Shaping a minibinder against a Bacillus group-specific protein

How does a small protein cover a surface that is greasy in some places and negatively charged in others? That is the problem posed by our target, a group-specific protein from Bacillus. Its site mixes aromatic rings and aliphatic side chains, which tend to hide from water, with carboxylates, which need polar partners when water is taken away.

Here is the target: MKAFRITDGSDMSIIVGKDEKEVKDWHSNNIGINIDEEGLEFKEISMGSAFFWNGKHGYSYTSVSERIKEYNEFPCIVGSNFE

And here is the starting binder, a helical design of 72 residues: HRRKSFDEVIVEVDKSKLSPEMKEALKNAVKVFNDLIRKGMATYKSIKKQLLKLAERRNDPDAKAFIERVLQ

Here is the predicted structure of the unmutated complex.
């Protein structure tokens, strides 16, 4: 599994999936915005990267690799600034 | 002014005169963002913002007007 950070300069999300192609295809089909056509920034990040996350159990500081243990379907959004 | 549930929003999308492609995109996005709300990762307000962004990026002013009307 690989983690990717997607941003347009103001909105940001972190998506986990198998590879770049799967995540970009998923984003087009499920978010409705094509990363390449819209020129969004797209960068692989380490699965060991840690962030403060809002989640079901509140605000916490955990790694991507730890956070994905709560997910059973991929690709998925593991973090964002969507409030 | 009662906020519509996401099931009600899906019904409104299906009843709309938006293109089939826009209807599918909105329904898929609503489902994803609703899951984020269940996980404590988003709010109703943030979903509206993301759907408006979808409509703007697709240059669809009818979809933008629909979103403004349906999601208050």
């Amino acid at each position: 599994m690989k983690a990717f950070r997607i941003t347009d300069g103001s909105d940001m999300s972190i998506i986990v999936g198998k590879d770049e192609k799967e995540v970009k295809d998923w984003h087009s089909n499920n978010i409705g915005i094509n990363i390449d056509e819209e020129g969004l920034e797209f960068k692989e990040i380490s699965m060991g990267s840690a962030f403060f996350w809002n989640g079901k159990h509140g605000y916490s500081y955990t790694s991507v690799s730890e956070r994905i243990k709560e997910y059973n379907e991929f690709p998925c959004i593991v973090g964002s600034n969507f409030e | 002014h009662r906020r519509k549930s996401f099931d009600e929003v899906i019904v409104e999308v299906d009843k709309s005169k938006l293109s089939p492609e826009m209807k599918e995109a909105l329904k898929n996005a609503v489902k994803v963002f609703n899951d984020l709300i269940r996980k404590g990762m988003a709010t109703y307000k943030s979903i509206k913002k993301q759907l408006l962004k979808l409509a703007e990026r697709r240059n669809d002013p009818d979809a933008k007007a629909f979103i403004e009307r349906v999601l208050q």

Every verdict on binding comes from a prediction of the interface, so structures and outcomes alike are computed, not measured. At each step, a script mutates the running best, and we compare the two.

We begin on the binder's third helix, with K to T at position 49 and R to H at position 58. The lysine forms a salt bridge with target D11, and the arginine hydrogen-bonds to the backbone of target G32. This variant is predicted to be a far weaker binder than the running best. It cannot be placed reliably on the target. Losing positive charge near an acidic surface may matter, but we cannot separate the two mutations.

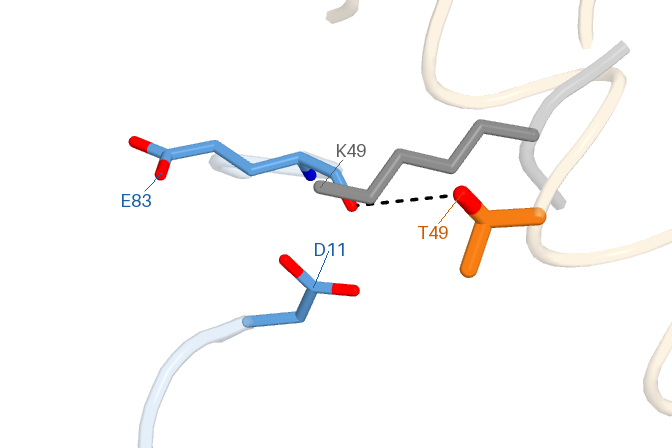
K to T at position 49 near target D11 and E83, with the old side chain gray, the new one orange and target residues blue. Here and below, any dashes link polar atoms that lie close in one sampled model; some don't hold up in repeat predictions, and the text doesn't count them.

Next come F to V at position 33 and L to Q at position 54. The phenylalanine, on the second helix, rests against target I31 and F82, and the leucine, on the third, against target G32. The modelled interface binds much worse, and its geometry is uncertain. Both mutations remove hydrophobic surface, and either could be responsible.

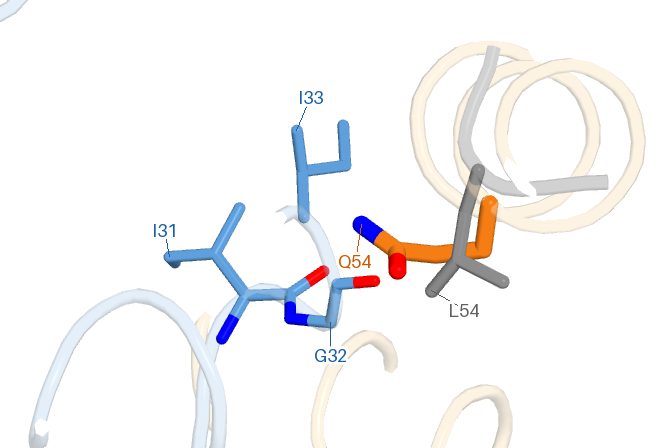
L to Q at position 54, superimposed on the earlier design's pose, with target I31, G32 and I33.

Now take K to R at position 49 alone, replacing the lysine that pairs with target D11. The prediction is essentially no effect, so we keep the starting design. Arginine makes the same salt bridge, which suggests that either positive side chain serves.

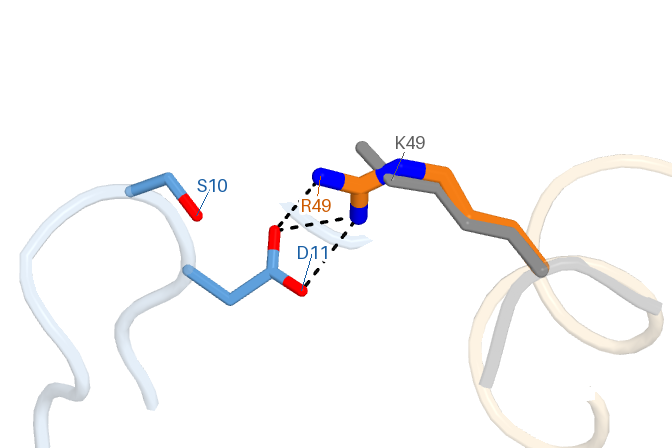
K to R at position 49, with target S10 and D11.

On the second helix we try L to Y at position 36, where leucine nestles against target I77 and F82. The computed verdict is strongly unfavorable. No dependable arrangement emerges, but a larger ring with a polar tip may fit poorly between those hydrophobic groups.

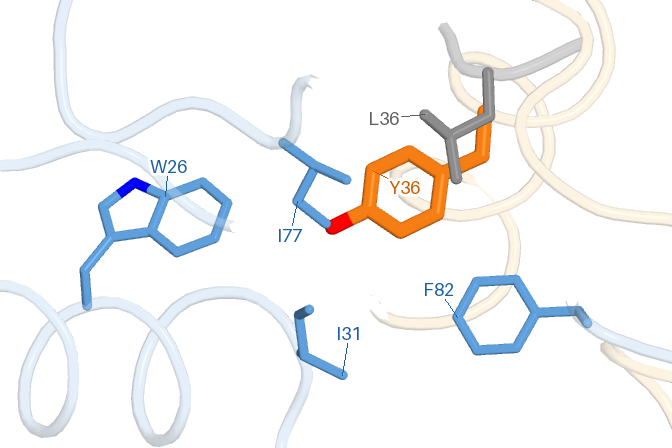
L to Y at position 36, with target W26, I31, I77 and F82.

One turn back is V to H at position 32, where valine touches target W26 and N30. This mutation is a large setback for predicted binding. We have no trustworthy contacts to inspect, though histidine is plausibly too bulky or polar for the spot.

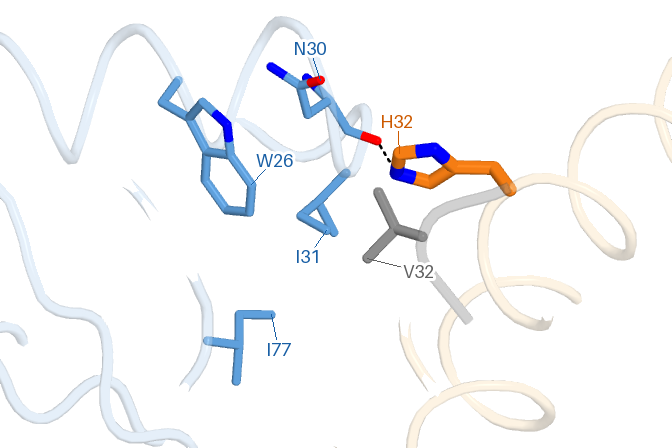
V to H at position 32, with target W26, N30, I31 and I77.

The next step pairs M to K at position 41 with R to K at position 57. The methionine reaches from a loop to target I77, V78 and G79. The arginine, on the third helix, forms salt bridges with target D8 and E38 and leans on I33. The target is expected to be bound far worse than by the running best, with no clear docking arrangement. Burying a charge or losing arginine's broad charged tip could each contribute.

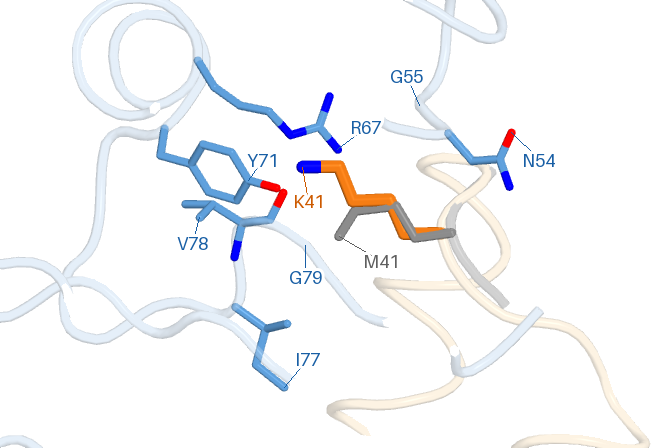
M to K at position 41, superimposed on the earlier design's pose, with target residues including I77, V78 and G79.

Consider N to T at position 28, on the second helix, where asparagine hydrogen-bonds to the backbone of target N29. The variant is a weaker binder in the prediction. Threonine touches target N30 but loses that bond, probably because it is too short to reach.

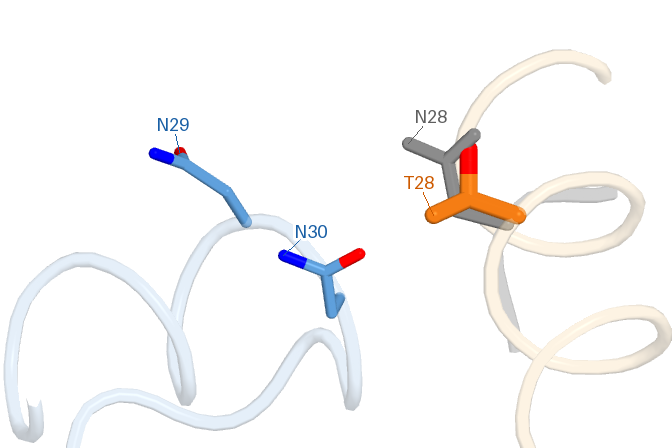
N to T at position 28, with target N29 and N30.

Still working from the starting design, we combine V to D at position 32 with T to R at position 43. The valine meets target W26 and N30, while the loop threonine only grazes target F82 and E83. The computed interface binds far worse and cannot be positioned with confidence. A carboxylate beside tryptophan is a reasonable suspect, although the arginine may share the blame.

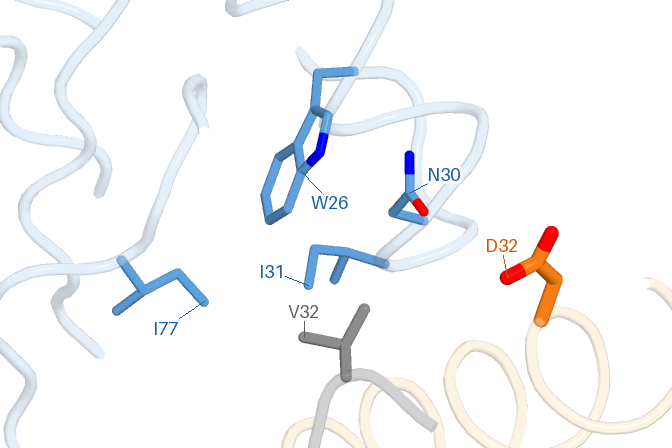
V to D at position 32, superimposed on the earlier design's pose, with target W26, N30, I31 and I77.

Now F to Y at position 33 adds a hydroxyl to the ring lying against target I31 and F82. The predicted effect is strongly favorable, and this becomes the running best. Tyrosine keeps the contact with I31 but not F82, while binder N28 gains contact with target N30, and binder V32 with target I31. The helix may settle more snugly, but the hydroxyl has no evident partner to explain so large a gain.

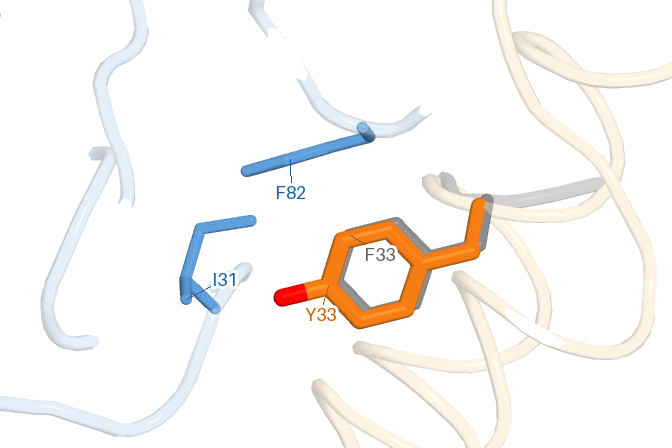
F to Y at position 33, with target I31 and F82.

Farther along that helix comes K to R at position 39. The lysine lies against target Y71 and shares a backbone hydrogen bond with target K56. The modelled verdict is favorable, and we carry the mutation forward. Arginine preserves those contacts and adds a hydrogen bond to the backbone of target E70, which may account for the gain here.

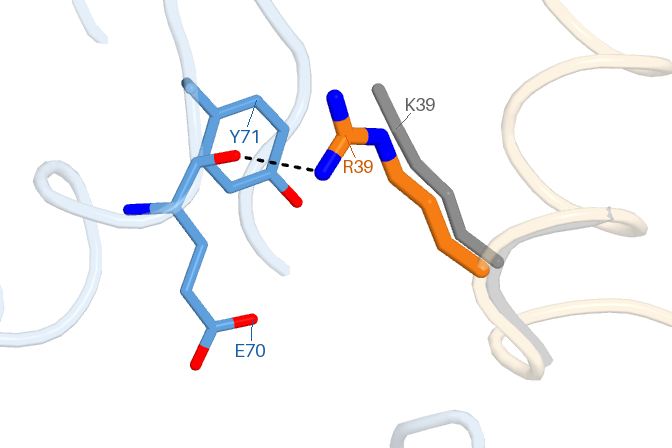
K to R at position 39, with target E70 and Y71.

What about Y to V at position 33, where the ring now rests on target I31? This is predicted to be a major setback for binding. Valine makes no lasting contact, and binder V32 loses target W26, although binder K53 picks up target I33. A large ring here seems to support the neighboring packing.

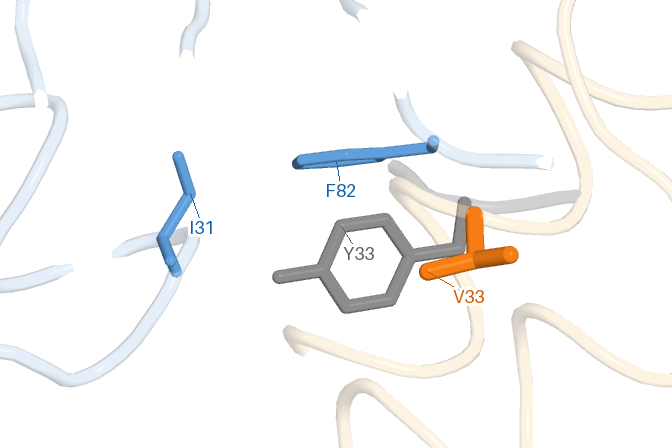
Y to V at position 33, with target I31 and F82.

We next combine A to I at position 42 with S to G at position 46. The loop alanine just brushes target F82. The serine, on the third helix, hydrogen-bonds to the backbone of F82 and touches both it and target E83. The target is expected to be bound better, so both mutations join the running best. Isoleucine now presses against F82, glycine scarcely reaches E83, and binder K49 loses its salt bridge with target D11. Added hydrophobic contact may outweigh those losses, but neither mutation can claim the credit alone.

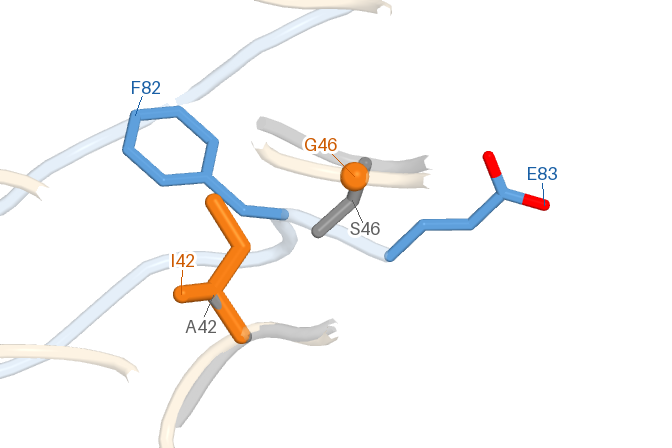
A to I at position 42 and S to G at position 46, with target F82 and E83.

Then comes L to V at position 54, where leucine covers target G32. The variant is about the same as the running best in predicted binding, so leucine stays. Valine contacts target I33 instead, apparently an even trade.

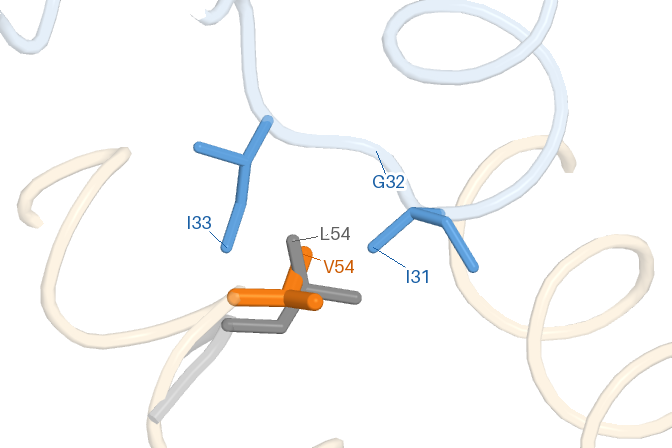
L to V at position 54, with target I31, G32 and I33.

With R to K at position 39, we replace the arginine that engages target K56, E70 and Y71. The modelled interface binds much as before, and we retain arginine. Lysine keeps the Y71 contact without the hydrogen bonds. Arginine's earlier advantage may therefore depend on the surrounding sequence, and the contacts do not explain the difference.

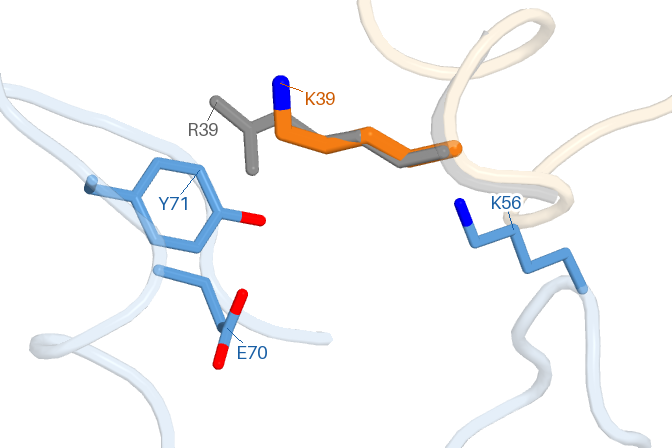
R to K at position 39, with target K56, E70 and Y71.

Now we make I to V at position 10, in the first helix, and L to M at position 71, near the binder's tail. Neither original residue consistently touches the target. The computation shows no appreciable effect, and neither mutation is kept. The replacements also stay clear of the interface, which probably explains why.

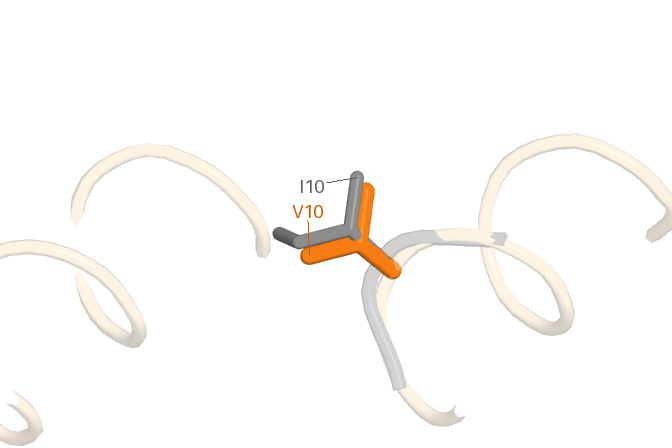
I to V at position 10, with no target residue near enough to draw.

Next is R to W at position 39, where arginine lies on target Y71 and bonds to the backbones of target K56 and E70. The predicted verdict is unfavorable. Tryptophan keeps the K56 bond and touches E70 and Y71, without bonding to E70. Since lysine also lacks that bond, the likelier problem is a rigid ring replacing a flexible, positive chain.

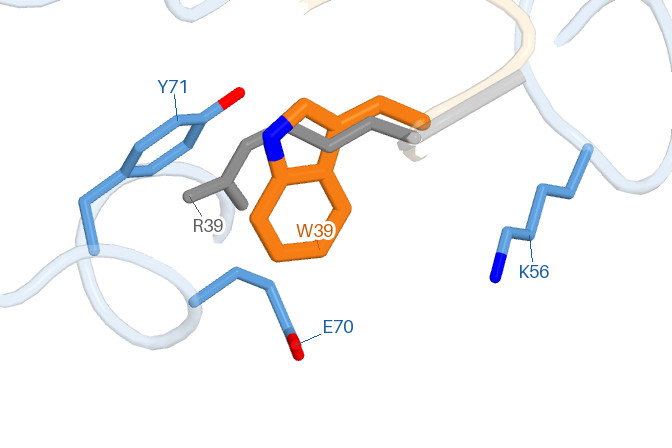
R to W at position 39, with target K56, E70 and Y71.

In the adjoining loop we try M to N at position 41, where methionine lies along the target strand at I77, V78 and G79. This is a setback for computed binding. Asparagine only skims nearby residues, and binder L36 loses contact with target F82. A short polar side chain seems unable to fill methionine's place.

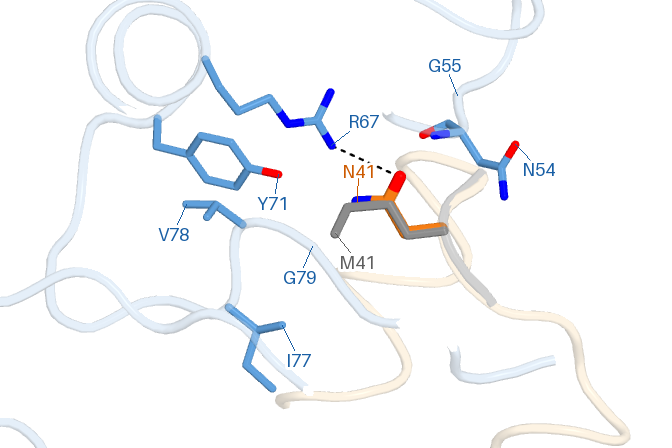
M to N at position 41, with target residues including Y71, I77, V78 and G79.

On the second helix we pair A to K at position 25 with R to K at position 38. The alanine has no persistent contact, and the arginine only grazes target K56. The target is predicted to be bound about as well as by the running best, which stays. Binder K25 hydrogen-bonds to the backbone of target S28 and touches G32, while binder K38 finds no regular partner. Binder R58 loses its bond to G32, so gains and losses may cancel.

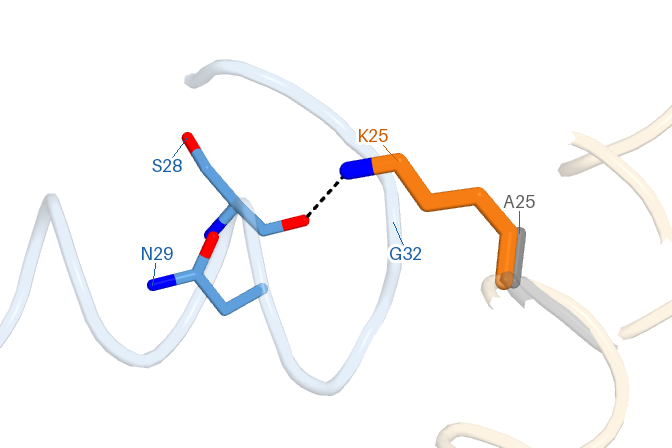
A to K at position 25, with target S28, N29 and G32.

The overall best carries F to Y at position 33, K to R at position 39, A to I at position 42 and S to G at position 46. It is predicted to bind far better than the start, with a confidently modelled interface.

Its sequence is: HRRKSFDEVIVEVDKSKLSPEMKEALKNAVKVYNDLIRRGMITYKGIKKQLLKLAERRNDPDAKAFIERVLQ

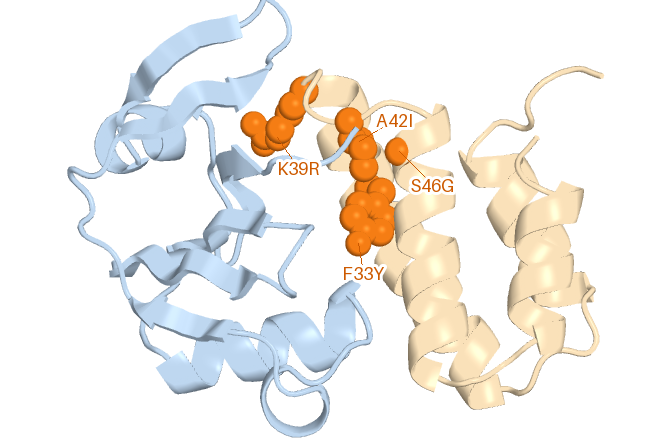
The final complex, with the target pale blue, the binder pale orange and side chains that differ from the start as orange spheres.

So what does this target want? The predictions favor a fitted hydrophobic center: compact binder V32 against target W26 and I31, binder L36 against target I77 and F82, and long, nonpolar binder M41 along the target strand. They prefer tyrosine at binder position 33, and isoleucine at 42 together with glycine at 46.

Around that center, they favor asparagine at binder position 28 to reach the target backbone, and arginine or lysine at 39 beside target Y71. Binder K53 and R57 meet the acidic patch of target D8, D11 and E38, though neither is tested alone. There is some latitude at binder positions 49, for lysine or arginine, and 54, for leucine or valine.

What the predictions discourage in the binder is a bulkier, more polar residue at 32 or 36, a small one at 33, threonine at 28, tryptophan at 39, and a short polar side chain at 41.